Target, a protein annotated as RNA signal recognition particle 4.5S RNA: MEGMERYVDGFLLPIAKDKVNEYREMAQKSGEIWRELGALEYYECVGDDLDVEDMVSFKKAANASEDETVIFSWVVFESKEHRDRVNEALMSDPRIKEMMESGVEPPFDYRRMAYGGFKTLVRL

Starting design, a 73-residue minibinder: SEDEEDRVISEFQKEFFQYFWGQGYRYKKLYEDGKISEEEYEELKEKLSEEFDKFVDEYKEKLEEIRERARRQ

Predicted starting complex, target first:
Amino acid sequence: MEGMERYVDGFLLPIAKDKVNEYREMAQKSGEIWRELGALEYYECVGDDLDVEDMVSFKKAANASEDETVIFSWVVFESKEHRDRVNEALMSDPRIKEMMESGVEPPFDYRRMAYGGFKTLVRL
Amino acid sequence: SEDEEDRVISEFQKEFFQYFWGQGYRYKKLYEDGKISEEEYEELKEKLSEEFDKFVDEYKEKLEEIRERARRQ
Repeated sequence: MEGMERYVDGFLLPIAKDKVNEYREMAQKSGEIWRELGALEYYECVGDDLDVEDMVSFKKAANASEDETVIFSWVVFESKEHRDRVNEALMSDPRIKEMMESGVEPPFDYRRMAYGGFKTLVRL
Repeated sequence: SEDEEDRVISEFQKEFFQYFWGQGYRYKKLYEDGKISEEEYEELKEKLSEEFDKFVDEYKEKLEEIRERARRQ
């Protein structure tokens, strides 16, 4: 199975409910770049059915307030090496630089974002 | 090593979101609030763009040094 194991970057963040559309627009643009640069899949999901009993909710895991919802997202790569190459290319992409220079208020607080890389444990 | 690369990548992502995106927003707010002129705002944007290019180059260089060291092992 050498070199065939998929690798996933995961994101979990709280976001103000009235910022979800701004987030979607930003995520659409950045996700298109990720896909062009080689990411296999990209998903951005907004919380819908998060009220659970007797378990840790995604709201609690993300430390979301009553006025917030949760974004749960991931990017899939061919391998960890591929993920590193794609993300390096992303950070050098002039469209990413244009986004930060635009002066648009970030629709989320990155300091509250959980982020990390995951090796595939099971894939069916 | 792989741990070194992961730390460099994480630090790069932190600086991108914390510093560079935040500065772009801050400069626009200063201009909109009338605290700087349009010319000053354009100069700040150009300076931020140059800082970002340098930051990306330093990041790539640091990663290459780590990878080069690993190849010699």

The site consisted mainly of target helices and a loop, with a nonpolar patch (M91, I96, M100, P106, F108, Y110) bordered by charged residues (K80, D84, E88, K97, E101). The binder's first helix laid F12, F16, F17 and F20 on this patch, while its W21, Y25 and K28 met the loop. Its third helix ran past target E88, S92, K97 and E101.

All structures and binding outcomes described here were computed rather than measured. Each mutant was made from, and compared with, the best design up to that point, called the reference.

## Mutant 1: D6->E

D6->E, in the binder's first helix, left predicted affinity about the same. Glutamate formed the same salt bridge with target K80 as aspartate, suggesting that either length of acidic side chain could reach it. The starting design remained the reference.

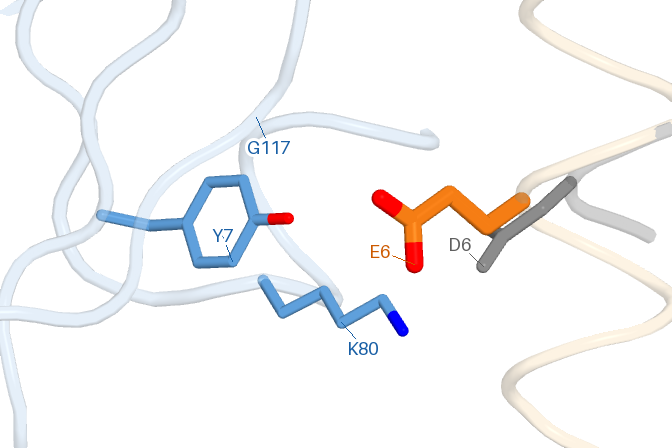
D6->E near target Y7, K80 and G117, with the old side chain in gray, the new one in orange and target residues in blue. Dashes in these pictures mark polar contacts in a single prediction; some don't hold up in repeat predictions, and the text doesn't count them.

## Mutant 2: F52->L

F52->L, in the third helix, was neither favored nor disfavored by the calculation and was not kept. Phenylalanine had rested against target K97 and M100, whereas the smaller leucine reached only K97. Binder F12 and F17 also lost their packing against the target, at no evident net cost.

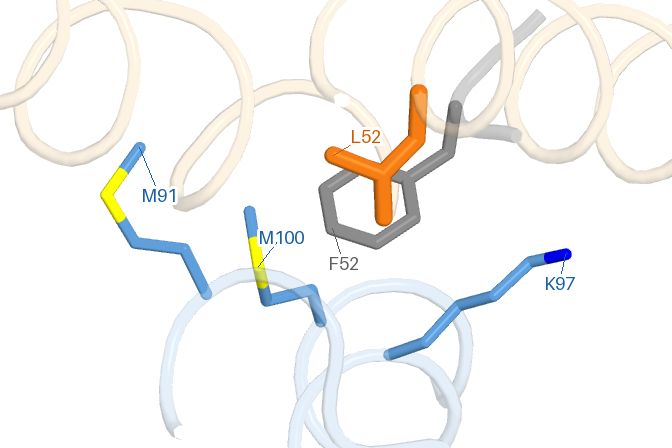
F52->L with target M91, K97 and M100.

## Mutant 3: Q18->F

Q18->F, in the first helix, made little difference to predicted binding and was set aside. Glutamine had touched target Y110 and hydrogen-bonded to it. Phenylalanine lay against both Y110 and target R111, with a backbone hydrogen bond to Y110, but the broader contact brought no advantage.

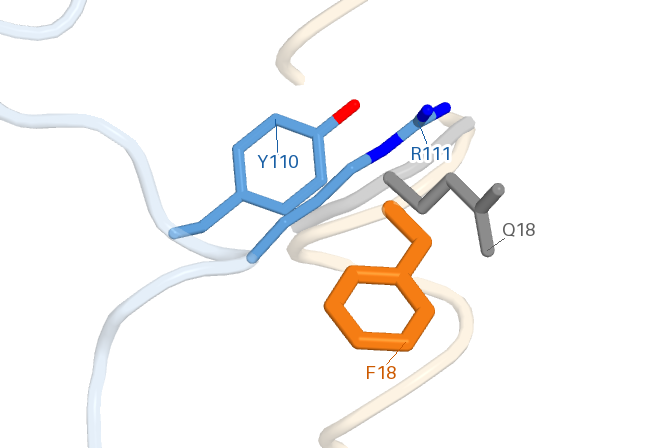
Q18->F beside target Y110 and R111.

## Mutant 4: F16->V

Predicted affinity held steady with F16->V in the first helix, and the reference stood. Valine exchanged the ring's contact with target I96 for contacts with M91 and M100, while binder F20 lost M100 and binder K60 lost its hydrogen bond to target S92. The new nonpolar packing may have offset these losses.

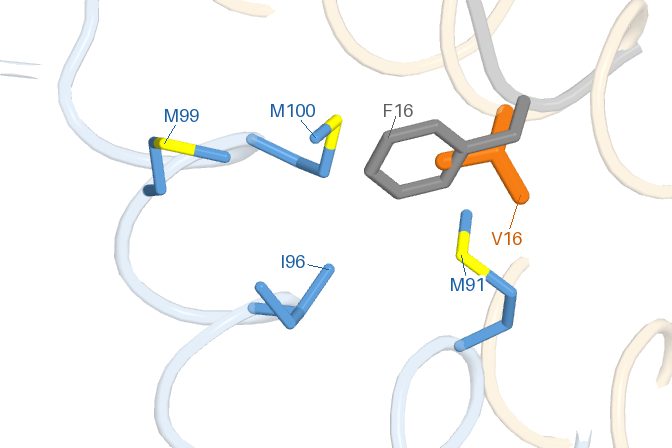
F16->V among target M91, I96, M99 and M100.

## Mutant 5: K60->T

K60->T, in the third helix, was neutral in the calculation and was not retained. Lysine had lain along target E88 and hydrogen-bonded to S92, whereas the short threonine made no lasting contact. Those interactions therefore appeared dispensable.

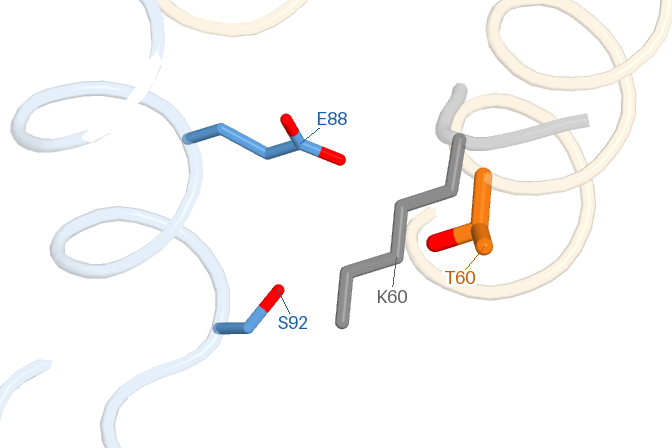
K60->T with target E88 and S92.

## Mutant 6: F52->I

F52->I was predicted to strengthen binding and became the reference. Like leucine, isoleucine kept the contact with target K97 and gave up M100, and binder F12, Q13 and F17 each lost some packing. The contacts did not explain the gain. Since leucine is the same size and had been neutral, isoleucine's branching near the backbone may have mattered.

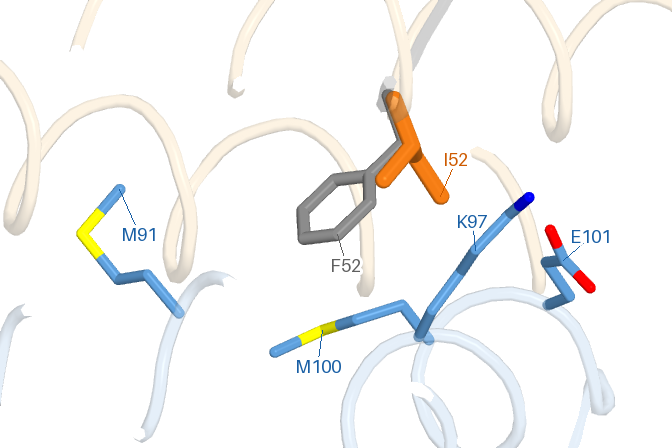
F52->I among target M91, K97, M100 and E101.

## Mutant 7: E2->D and S49->E

Together, E2->D in the first helix and S49->E in the third were predicted to weaken binding, and both were dropped. Binder residue 2 only grazed target K80 in either form. Serine 49 had hydrogen-bonded to target K97 and E101, whereas glutamate lost those bonds and placed a negative charge near E101. This seemed the likelier cause, although neither change was tested alone.

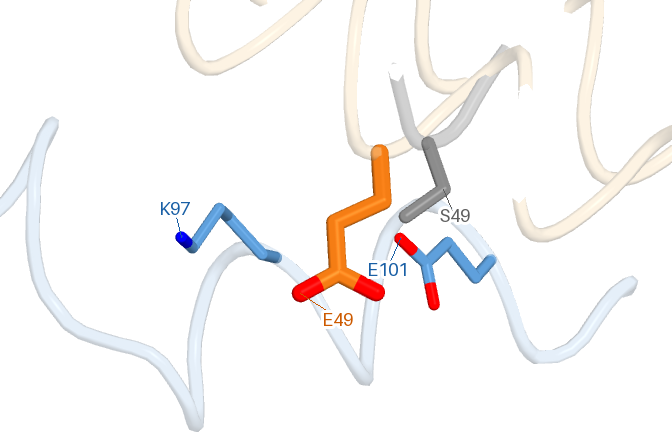
S49->E beside target K97 and E101.

## Mutant 8: V56->F

Predicted affinity decreased sharply with V56->F in the third helix, which was rejected. Valine had made only light contact with target M91 and S92. With phenylalanine, the binder could not be placed reliably on the target, so no new contacts could be read. The ring was plausibly too bulky for the space.

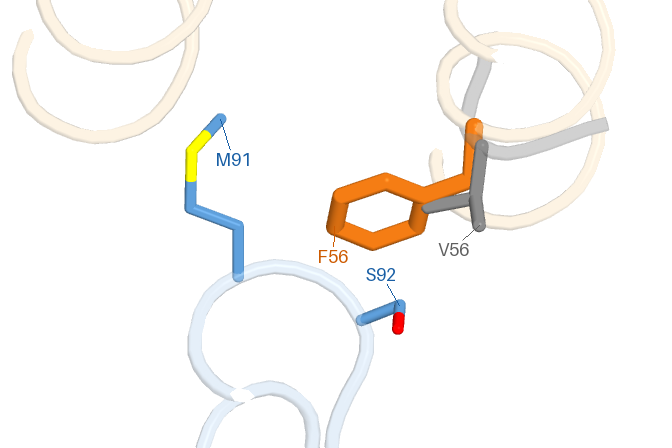
V56->F with target M91 and S92.

## Mutant 9: Q18->I

Q18->I had no appreciable effect on predicted binding and was not adopted. Glutamine touched target Y110 in the reference, and isoleucine extended this to R111. As with phenylalanine, a more hydrophobic side chain seemed to add little here.

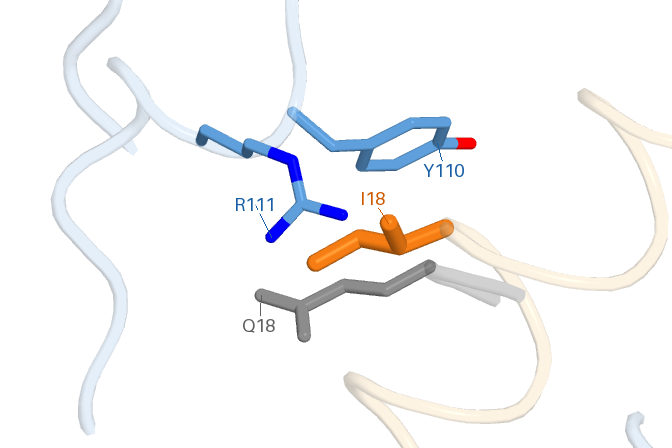
Q18->I next to target Y110 and R111.

## Mutant 10: S10->R and Y59->L

S10->R in the first helix, combined with Y59->L in the third, was predicted to boost binding, and both entered the reference. Neither serine nor arginine at position 10 contacted the target consistently, and leucine touched target M91 as tyrosine had.

Elsewhere, binder D6 gained a salt bridge to target R83 and binder I9 settled against target N87 and E88, while binder F16 and W21 each lost some packing. A small repositioning of the first helix may have helped, but neither change could be credited separately.

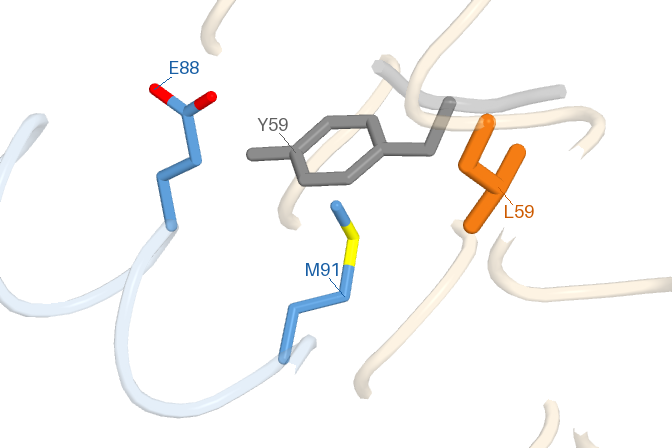
Y59->L with target E88 and M91.

## Mutant 11: K14->G

K14->G, in the first helix, was disfavored by the calculation and discarded. Lysine had only brushed target Y110, and glycine made no persistent contact. Packing shifted at binder I9 and Q13, and binder F12 lost target M91. Because so little direct contact was removed, glycine's tendency to destabilize helices offered a plausible explanation.

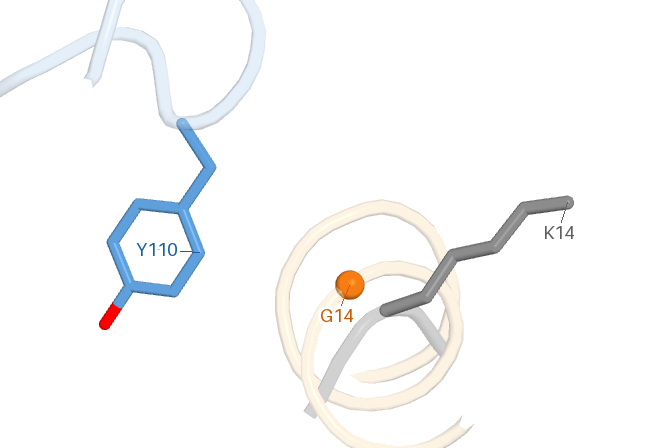
K14->G near target Y110.

## Mutant 12: D6->S

Predicted affinity increased with D6->S, which was carried forward. Aspartate had formed salt bridges with target K80 and R83 but also sat close to the acidic D84. Serine hydrogen-bonded to D84 instead, and binder D3 took up a salt bridge with K80. Relief of charge repulsion may have outweighed the lost bridges, consistent with the neutral result of D6->E, which preserved the charge.

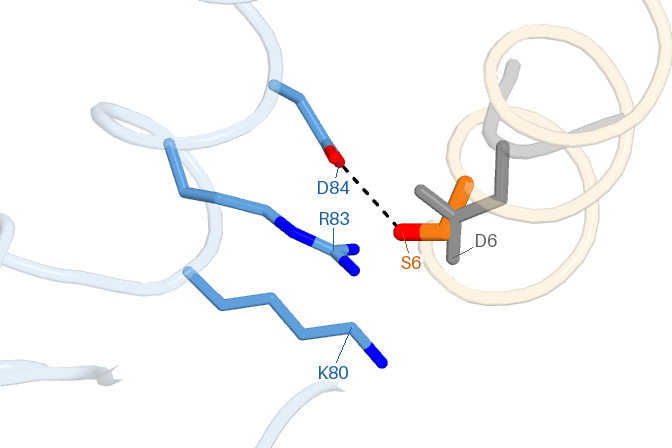
D6->S among target K80, R83 and D84.

## Mutant 13: Y25->R

Y25->R, in the second helix, left predicted binding essentially unchanged, and the reference kept tyrosine. Arginine preserved the packing against target E105 and P106, reached G103 and formed a salt bridge with E105. Binder F17 and W21 meanwhile lost target Y110 and P107, respectively, which may have cancelled any benefit.

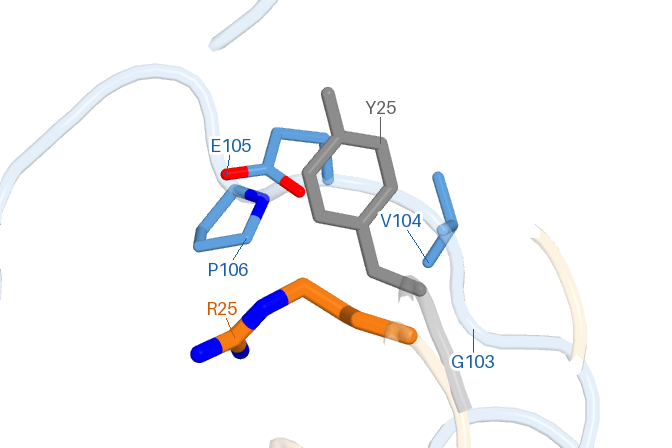
Y25->R along target G103, V104, E105 and P106.

## Mutant 14: Q18->M

The calculation showed no preference for Q18->M, so it was not kept. The flexible, nonpolar methionine lay against target Y110 and R111, just as glutamine now did. An added contact between binder I52 and target E101 made no evident difference.

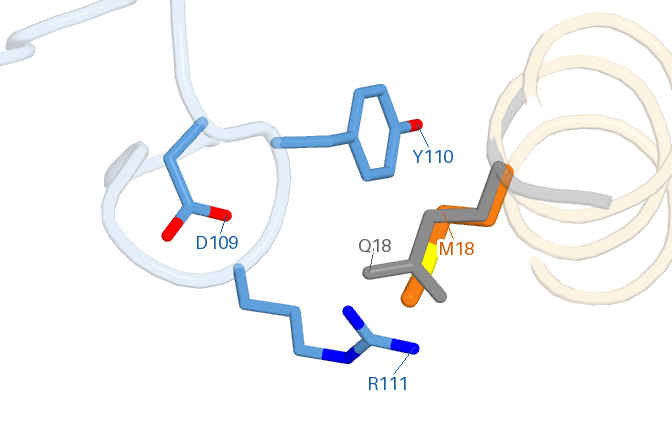
Q18->M with target D109, Y110 and R111.

## Mutant 15: Q18->E

With Q18->E, predicted affinity stayed level and the reference was unchanged. Glutamate retained glutamine's contacts with target Y110 and R111. Although it placed a negative charge beside that arginine, no salt bridge appeared.

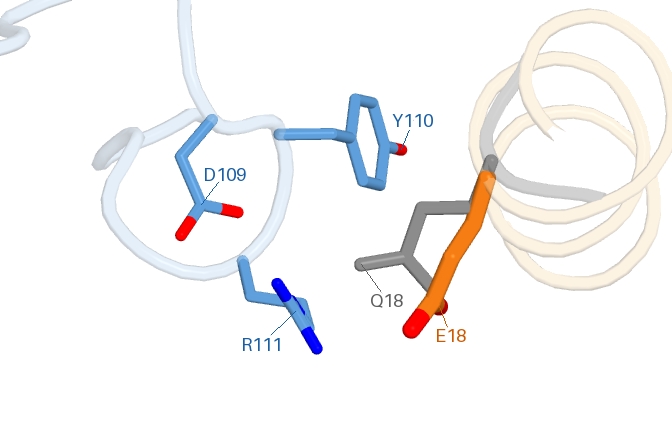
Q18->E near target D109, Y110 and R111.

## Mutant 16: Y25->H

Y25->H was predicted neither to strengthen nor to weaken binding and was set aside. The smaller ring kept target E105, lost P106 and hydrogen-bonded to the backbone of G103, while binder W21 lost target P107. The polar bond may have compensated for the reduced packing.

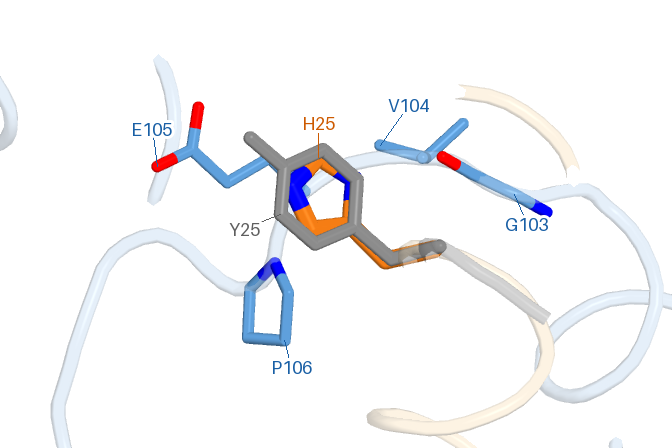
Y25->H beside target G103, V104, E105 and P106.

## Mutant 17: Y19->K

Y19->K, late in the first helix, was favored by the calculation and became the reference. Neither residue made a stable contact with the target, so the effect was presumably indirect. Binder F20 gained packing against target M100, binder W21 reached target F108, and binder G24 formed a backbone-to-backbone hydrogen bond with M100.

Binder D3, R10 and F17 lost their contacts with target K80, Y115 and M100, respectively. Closer seating around the start of the second helix may have more than repaid these losses.

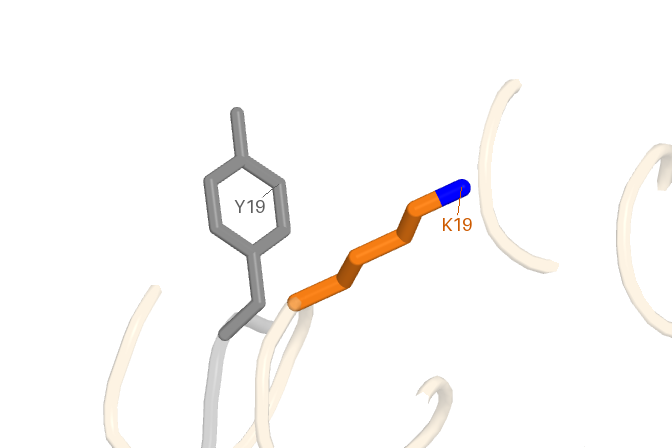
Y19->K, with no target residue close enough to be drawn.

## Mutant 18: F16->Y

F16->Y left predicted affinity where it was and was not retained. Both rings nestled against target M91, I96 and M100. The added hydroxyl appeared to be tolerated without finding a hydrogen-bond partner on the target.

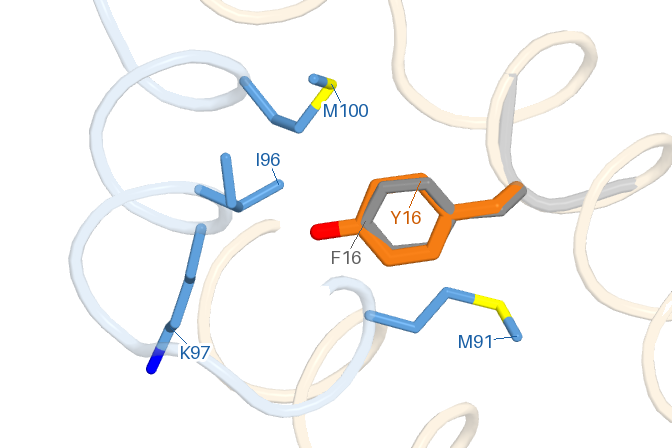
F16->Y among target M91, I96, K97 and M100.

## Mutant 19: F17->R

F17->R, in the first helix, roughly matched the reference in predicted binding and was not adopted. Arginine lay against target Y110 as phenylalanine had. Its long chain and flat guanidinium group may have substituted for the ring.

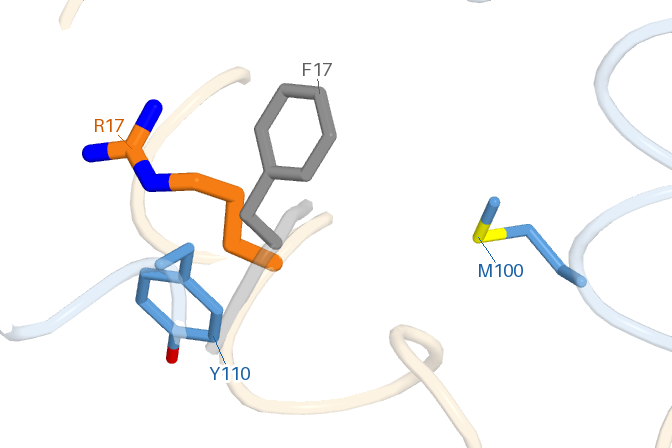
F17->R with target M100 and Y110.

## Final design

The best design overall was mutant 17, which carried D6->S, S10->R, Y19->K, F52->I and Y59->L. The calculation favored it over the start by a large margin, and its interface was predicted with confidence.

Final sequence: SEDEESRVIREFQKEFFQKFWGQGYRYKKLYEDGKISEEEYEELKEKLSEEIDKFVDELKEKLEEIRERARRQ

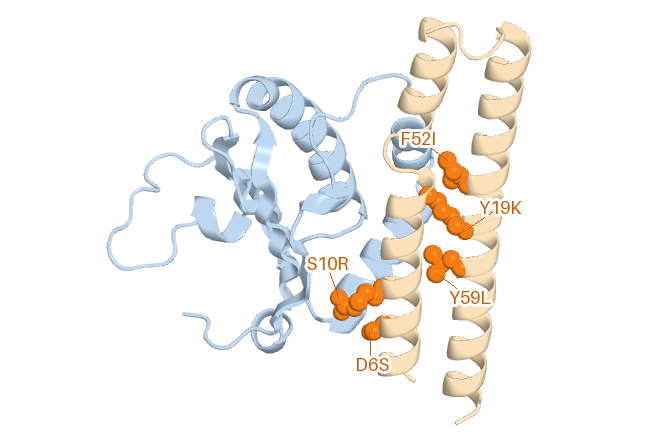
The whole final complex, with the target in pale blue, the binder in pale orange and side chains that differ from the start as orange spheres.

## What the predictions favored

The favored interface had a nonpolar center. Binder F12, F16, F20 and L59 covered the surface formed by target M91, I96 and M100, while binder W21 contacted target M26, M100, P106, F108 and Y110. Binder G24 and Y25 added backbone hydrogen bonds to target M100 and S102. Binder F12, F20, W21 and G24 were never varied, so their importance was inferred from contacts alone.

Along the binder's third helix, the predictions favored isoleucine over phenylalanine at 52 and the compact valine at 56. Binder S49 hydrogen-bonded to target K97 and E101, and binder D53 and R67 paired with the opposite charges of target K97 and E88. In the first helix, the calculation preferred a small, uncharged hydrogen-bonding residue at 6 and lysine over tyrosine at 19. Binder R10 and L59 were supported only as a pair. Binder positions 16, 17, 18, 25 and 60 accepted the alternatives tried without gain.

The predictions argued most strongly against a bulky ring at binder position 56. They also disfavored glycine within the first helix at 14 and, less certainly, an acidic side chain at 49 facing target E101.